Scientist: Which surface does this nanobody cover on its target, a response regulator from Hyalangium?

The target sequence is: MSGMSRTVLILEDDADIRAALSALLDDAGMTVAAAAHGLAGLELLERIDTPCLIFLDWLMPVMSGREFLECLRASPRTCTVPVVVMTAGESEPPPGIAAFLRKPFGISQVHELLARYCDRGHGESPWTDA

The starting nanobody is: QVQLVESGGGLVQPGGRLRLSCAASGFTSSIAAMQWYRQSPGTERELVAAIFLRVGKTDYGDSVKGRFTISRDNAKTTVYLEMNSLKPEDTATYYCSAIANLRQYWGRGTQVTVSS

This is the structural model for those sequences.
Amino acid sequence: MSGMSRTVLILEDDADIRAALSALLDDAGMTVAAAAHGLAGLELLERIDTPCLIFLDWLMPVMSGREFLECLRASPRTCTVPVVVMTAGESEPPPGIAAFLRKPFGISQVHELLARYCDRGHGESPWTDA
Amino acid sequence: QVQLVESGGGLVQPGGRLRLSCAASGFTSSIAAMQWYRQSPGTERELVAAIFLRVGKTDYGDSVKGRFTISRDNAKTTVYLEMNSLKPEDTATYYCSAIANLRQYWGRGTQVTVSS
């Protein structure tokens, strides 16, 4: 992959949510990388283009969303990647994230985030917005 | 009390090598990552290297990739920066940093001077 990344990374331990979000992002024209926890996410980051956006479940086994976010911020390659934190609970938003989404969240919220962080005019036309 | 203590800085000739150390103590939360930054007078701090302490994975700034290596001890309380093929432009104060509980902590720095 050369040029600007169209890759989105999903970290979500619920397989149904992970599959549904992956399908939504794939339908939107993104290259999707998905993992069930933070350690697998770190492995993927070494093999993929730097994502334009990361969807991060806050509560995950093995490596939590908080620890994963800390690792992202510690690395020169990933410290500026926008992160959308997803949660089912009453957690306060961590600082320095692109968005904080409570589950369940809608398709329009995802499309707005993609337009803001991933879709700067490329591949879009008026007739594909529906 | 949280402390990050750097050591190993000094004067070295171009093409030389140095090893910096940073010892972490007093942390009550797990440290997710440790980093080395550097800063020359009149410039912004530059992130040089990072290590994810739990898994040992590393990342580097483009200016040092292939020349510098970050590593950790078995206890995950000390990190090192092995600096090889040093150039005059590597002259800077080198700072250790740690990320824990979504906060960034800093050491006092150690001076590295690469000069003939």

Colleague: Mostly two helices and the neighbouring loops. The target offers hydrophobic side chains such as Leu39, Leu42 and Leu69, charged ones such as Glu46, Arg66, Glu67 and Glu70, and a loop running from Ser75 to Arg77. Numbering is sequential along each chain, without an antibody scheme. All structures and outcomes here are computed, so real binding may differ.

Scientist: What does Leu102Gln do in the nanobody's CDR3?

Colleague: It ranks far worse. Leu102 lies against the target's Arg66, Leu69 and Glu70, and its backbone hydrogen-bonds to Glu70. With glutamine, no reliable binding arrangement emerges, suggesting that this spot needs a nonpolar side chain.

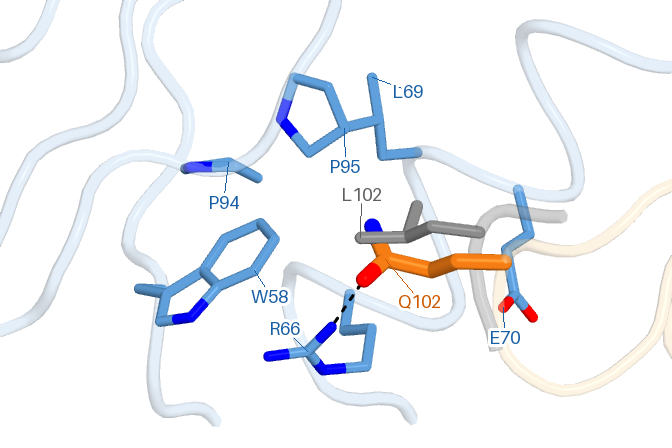
Leu102Gln near target Arg66, Leu69 and Glu70, with the old side chain gray, the new one orange and target residues blue. Dashes in these pictures mark polar contacts in a single prediction; only those that persist from model to model count as bonds in the text.

Scientist: And Arg54Asp+Ala100Ile, in CDR2 and CDR3?

Colleague: Predicted binding is greatly reduced. Arg54 forms a salt bridge with the target's Glu67, hydrogen-bonds to the Val62 backbone and touches Met63, while Ala100 only grazes Glu70. The variant's placement is uncertain. Aspartate could repel Glu67, but the two swaps cannot be separated.

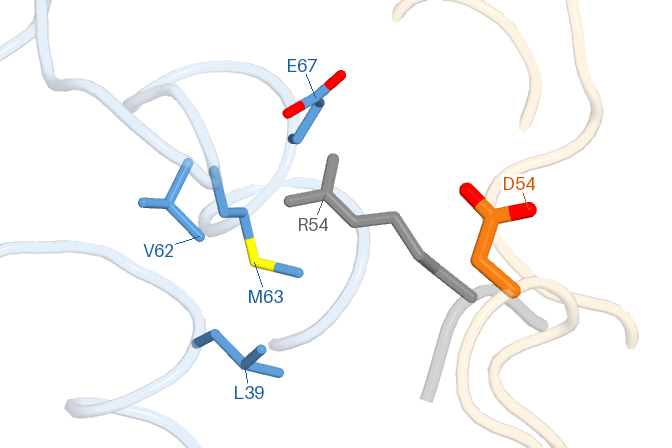
Arg54Asp with target Val62, Met63 and Glu67.

Scientist: What about Val55Ile+Arg103Ile, in the same two loops?

Colleague: That ranks better and becomes the parent. Ile55 rests on the target's Leu39, as valine does, and neither residue at 103 makes a lasting contact. A larger hydrophobic side chain may suit Leu39, but the contacts do not show which swap helps.

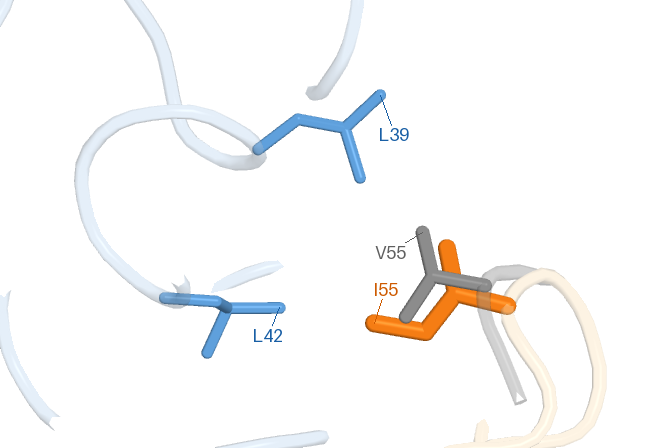
Val55Ile with target Leu39 and Leu42.

Scientist: How does Asp59Gly fare in CDR2?

Colleague: It is far inferior by the score. Asp59 sits against the target's Ser75 and Pro76, hydrogen-bonding to Ser75 and the Arg77 backbone. Glycine has no side chain to grip that loop, which may be why the complex is no longer well defined.

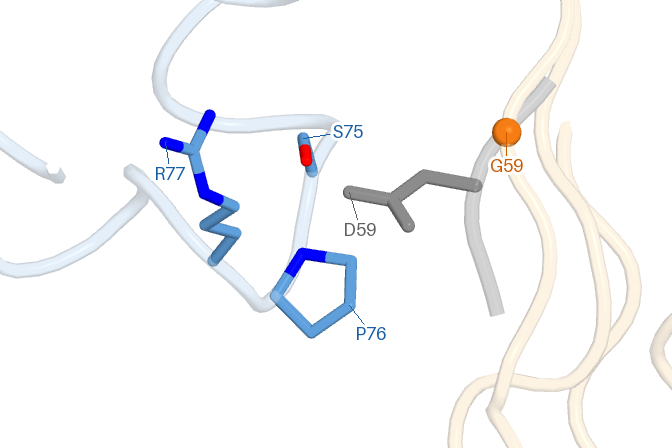
Asp59Gly with target Ser75, Pro76 and Arg77.

Scientist: Take Ile55Leu+Lys57Ile, both in CDR2.

Colleague: The pair is predicted to bind much worse. Leu55 still meets the target's Leu39. Ile57 gives up lysine's salt bridge to Glu46 and only brushes that residue and Leu42. This variant alone cannot tell us which swap is responsible.

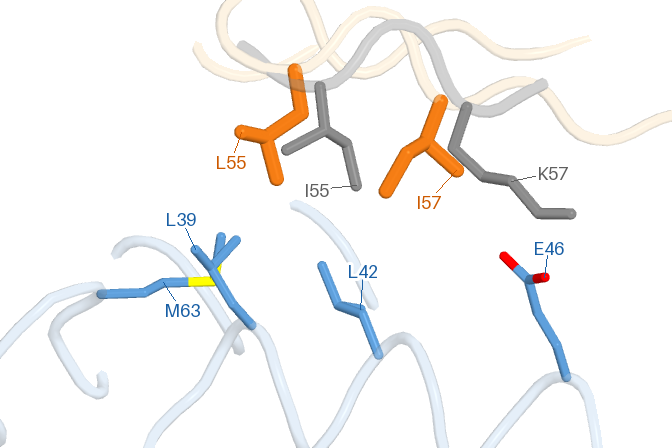
Ile55Leu+Lys57Ile with target Leu39, Leu42, Glu46 and Met63.

Scientist: What happens with Ile55Tyr?

Colleague: It ranks worse. Tyrosine keeps the contact with the target's Leu39 and also reaches Met63, so touching more residues is not enough. Its bulky ring may fit less comfortably than isoleucine.

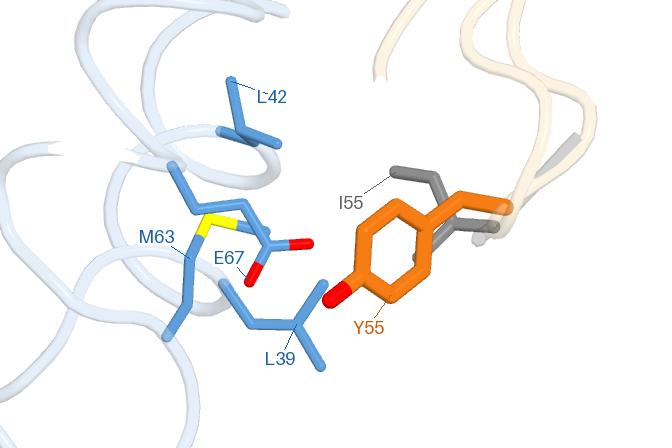
Ile55Tyr with target Leu39, Leu42, Met63 and Glu67.

Scientist: And Lys57Ile by itself?

Colleague: It is expected to enhance affinity, and it carries forward. Ile57 packs against the target's Leu42 and Glu46, apparently outweighing the lost salt bridge. The nanobody's Arg54 and Ile55 gain contacts with Met63 and Glu43, while Asp59, Ile99 and Asn101 each lose one. This points to Leu55 as the liability in the earlier pair.

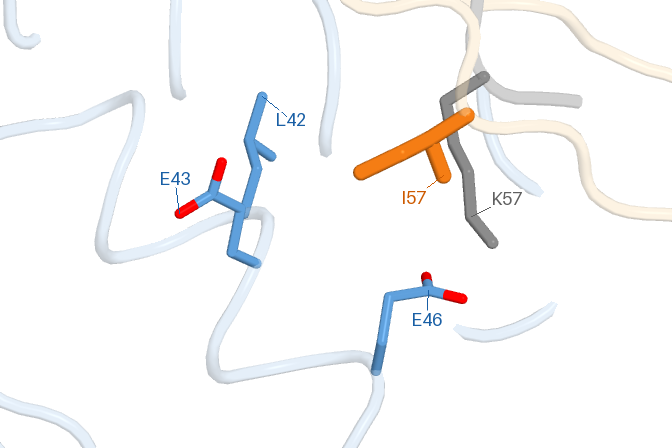
Lys57Ile with target Leu42, Glu43 and Glu46.

Scientist: What does Asp59Tyr do?

Colleague: Predicted binding is sharply reduced. Aspartate hydrogen-bonds to the target's Ser75 and the Arg77 backbone, whereas tyrosine leaves the nanobody without a dependable position. A large, uncharged ring probably cannot reproduce those close polar contacts.

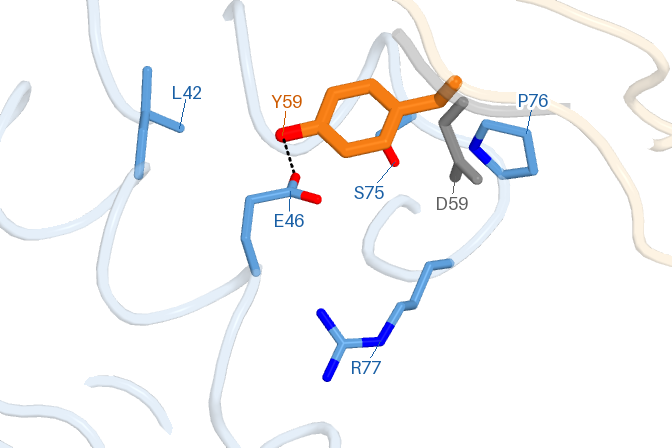
Asp59Tyr with target Ser75, Pro76 and Arg77.

Scientist: How about Phe52Ile in CDR2?

Colleague: It is superior by the score and joins the parent. Isoleucine keeps phenylalanine's contacts with the target's Leu42 and Cys71 but leaves Ser75. The smaller side chain may let its neighbours settle: Ile55 now reaches Leu42, and Ile99 regains Ala74. The contacts with Met63 and Glu43 fade, and Asp59 trades its Ser75 hydrogen bond for packing.

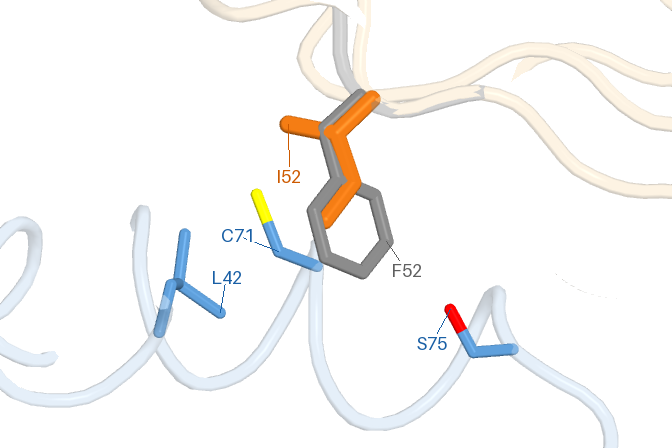
Phe52Ile with target Leu42, Cys71 and Ser75.

Scientist: What comes of Ile57Pro+Leu102Phe?

Colleague: The variant ranks far worse. It replaces side chains that meet the target at Leu42 and Glu46 and around Leu69, and no convincing complex results. Proline could distort CDR2, phenylalanine could be too bulky, or both.

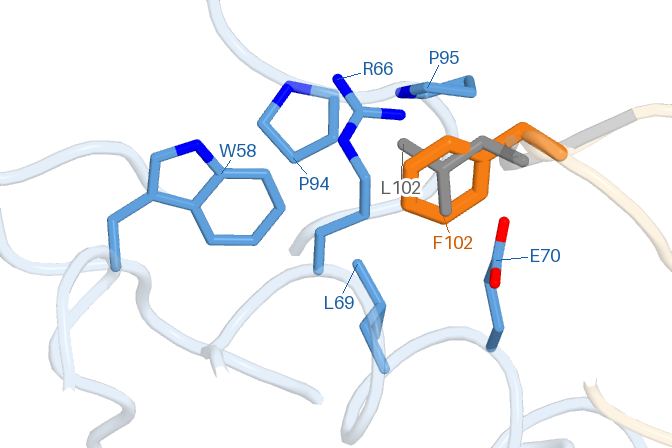
Leu102Phe with target Arg66, Leu69 and Glu70.

Scientist: And Arg54Val?

Colleague: It is expected to reduce affinity substantially. The salt bridge to the target's Glu67 and the hydrogen bond to the Val62 backbone vanish, leaving valine just skimming Met63. The nanobody's Ile52 also loses Leu42. Arginine's reach and positive charge both seem to matter.

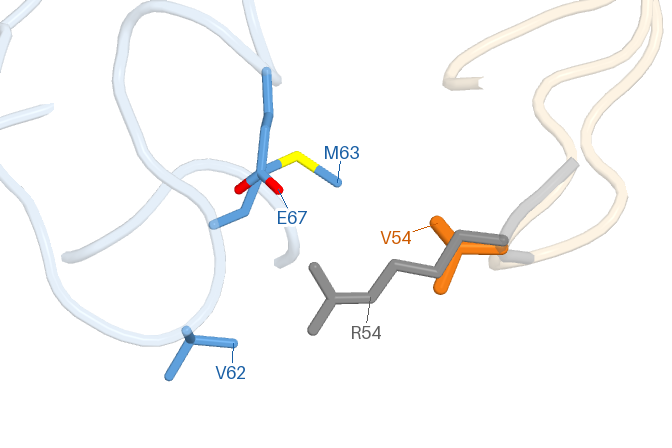
Arg54Val with target Val62, Met63 and Glu67.

Scientist: What about Arg54Ser+Leu102Lys?

Colleague: That is predicted to bind far worse, and its orientation on the target is unresolved. Serine is probably too short to replace arginine's bonds to Val62 and Glu67, while lysine would bring charge beside Leu69 and Arg66. Either could contribute.

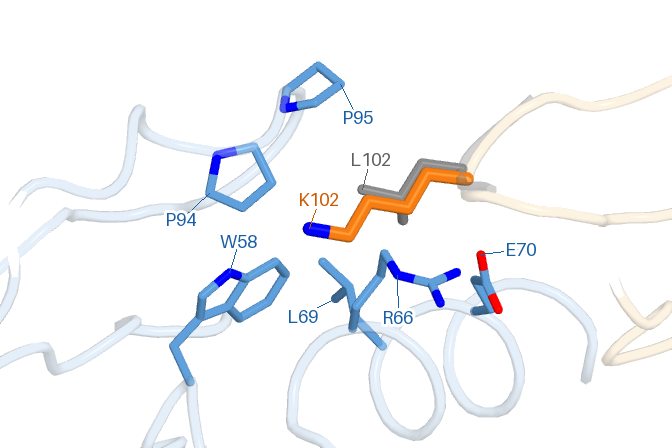
Leu102Lys, laid onto the parent's pose, with target Arg66, Leu69 and Glu70.

Scientist: How does Ile55Tyr fare in the current parent?

Colleague: It is again inferior by the score. Tyrosine keeps the target's Leu39 but exchanges Leu42 for Met63, and the nanobody's Ile57 loses Glu46. New CDR3 contacts with Arg66 and Arg73 do not compensate. Taken with the leucine result, this suggests that position 55 prefers a side chain branched close to the backbone.

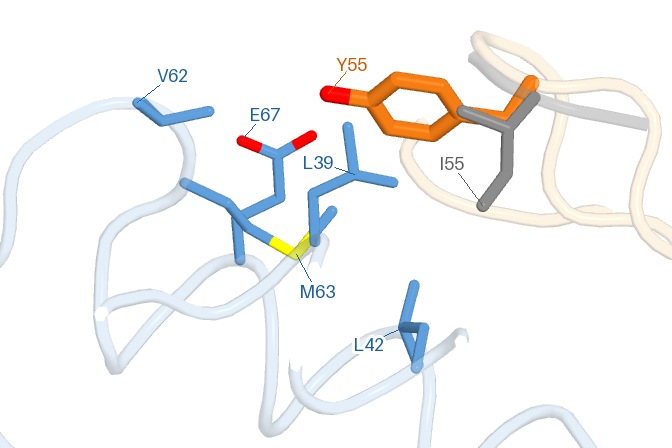
Ile55Tyr with target Leu39, Leu42 and Met63.

Scientist: What does Asn101Asp do in CDR3?

Colleague: Predicted binding is essentially unchanged, so the parent stays. The backbone hydrogen bond to the target's Glu70 persists, and aspartate adds a salt bridge with Arg66. The cost of drawing a charge away from water, near Glu70, may cancel that benefit.

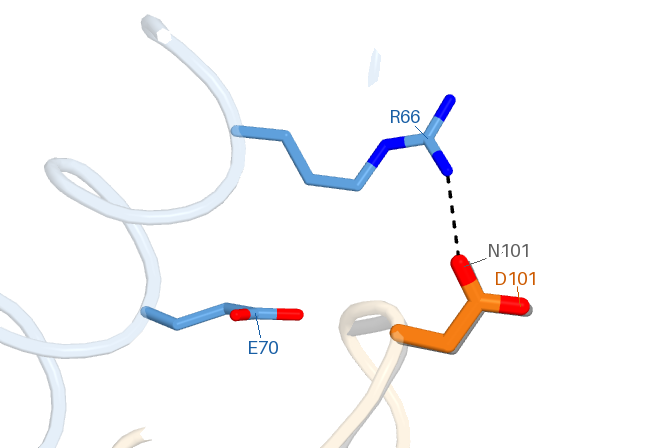
Asn101Asp with target Arg66 and Glu70.

Scientist: And Ile52Met?

Colleague: It ranks about the same, and isoleucine is kept. Methionine covers the same target residues, Leu42 and Cys71. The nanobody's Arg54 regains Met63, and Asp59 returns from packing on Ser75 to hydrogen-bonding with it. Either nonaromatic hydrophobic side chain appears to serve.

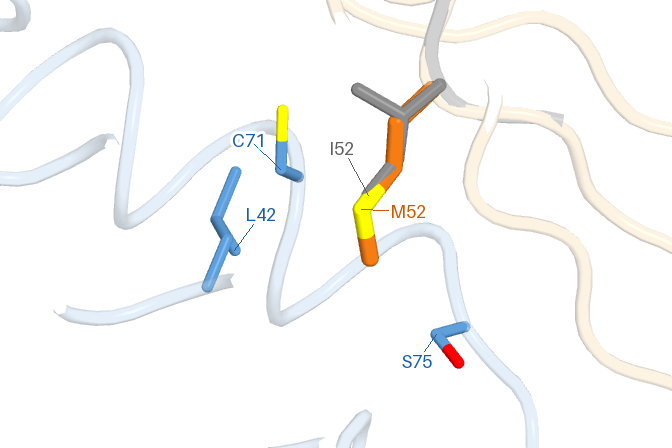
Ile52Met with target Leu42, Cys71 and Ser75.

Scientist: What happens with Ile52Pro+Ile57Lys?

Colleague: Predicted binding is much reduced. Pro52 makes no stable contact, and Lys57 recovers the salt bridge to the target's Glu46, but neither covers Leu42. The nanobody's Arg54 loses Val62 while gaining a salt bridge with Glu70, and Asn101 bonds to Arg66. Lost hydrophobic packing is a plausible cause, though neither swap is isolated here.

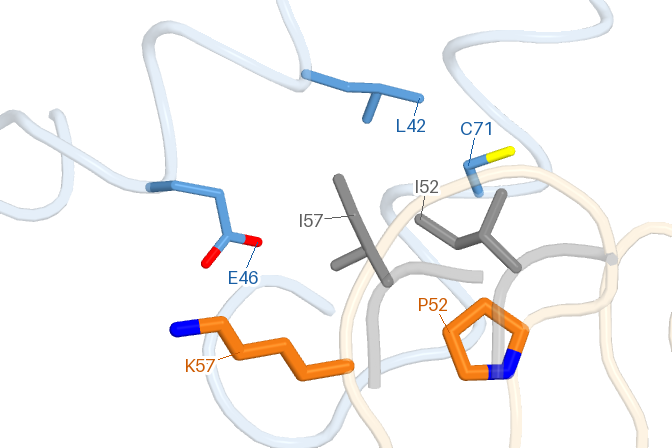
Ile52Pro+Ile57Lys with target Leu42, Glu46 and Cys71.

Scientist: How about Asp59Pro?

Colleague: It ranks far worse. Proline still lies against the target's Ser75 and Pro76 but loses the hydrogen bond to the Arg77 backbone. Although the framework's Leu47 gains contacts, Ile52 loses Leu42, and Ile57 loses both Leu42 and Glu46. Aspartate's bond may help hold all of CDR2 in place.

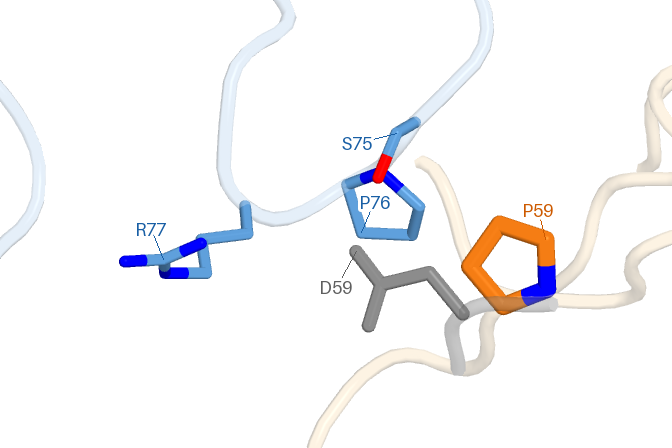
Asp59Pro with target Ser75, Pro76 and Arg77.

Scientist: And Leu102His?

Colleague: It is predicted to bind far worse. Histidine keeps the target's Arg66 and Glu70, even adding a hydrogen bond to the latter, but loses Leu69. The nanobody's Ile52 also leaves Leu42. An extra polar bond apparently cannot replace leucine's hydrophobic fit.

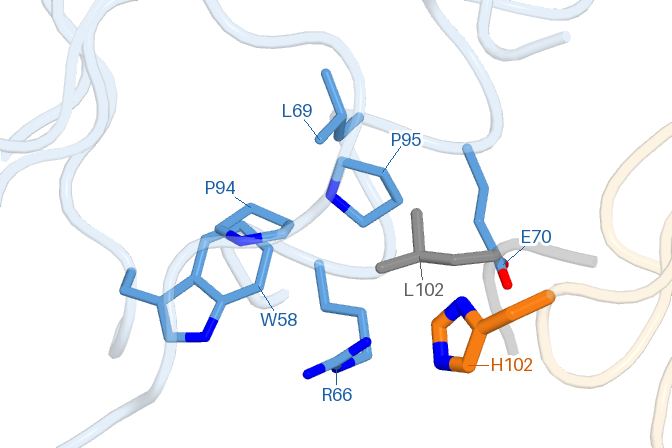
Leu102His with target Arg66, Leu69 and Glu70.

Scientist: Which design comes out best overall?

Colleague: The one carrying Phe52Ile+Val55Ile+Lys57Ile+Arg103Ile. It ranks far better than the start, and its interface is predicted with confidence.

Its sequence is: QVQLVESGGGLVQPGGRLRLSCAASGFTSSIAAMQWYRQSPGTERELVAAIILRIGITDYGDSVKGRFTISRDNAKTTVYLEMNSLKPEDTATYYCSAIANLIQYWGRGTQVTVSS

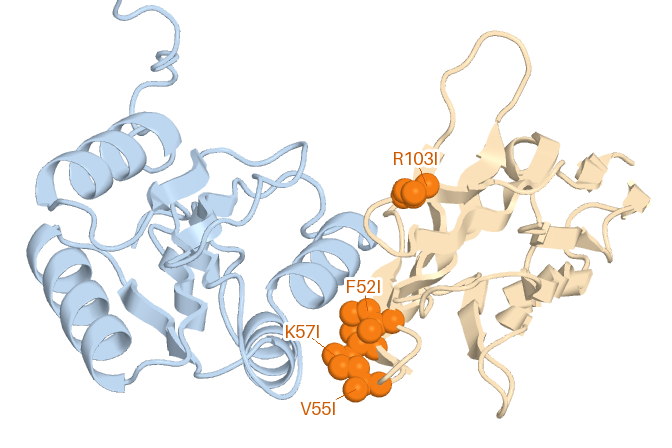
The final complex, with the target pale blue, the nanobody pale orange and side chains that differ from the start as orange spheres.

Scientist: So what does this target want from a binder?

Colleague: The predictions favor a compact hydrophobic cluster over the target's Leu39, Leu42 and Cys71, made of isoleucine or methionine at nanobody position 52 and isoleucine at 55 and 57. They also favor three anchors: Arg54 reaching Glu67 and the Val62 backbone, Asp59 bonding to the Arg77 backbone, and Leu102 resting on Leu69. Around these, the nanobody's Ala32, Ile99 and the backbone at 101 and 102 meet Glu70, Gln35 bonds to the Ala74 backbone, and Leu47 touches Pro76. Position 101 accepts asparagine or aspartate.

They disfavor leucine or tyrosine at 55, polar residues at 102, and losing Arg54 or Asp59. Every variant with a new CDR2 proline also ranks far worse. An added salt bridge or hydrogen bond is not in itself a predicted gain, least of all when it costs hydrophobic packing.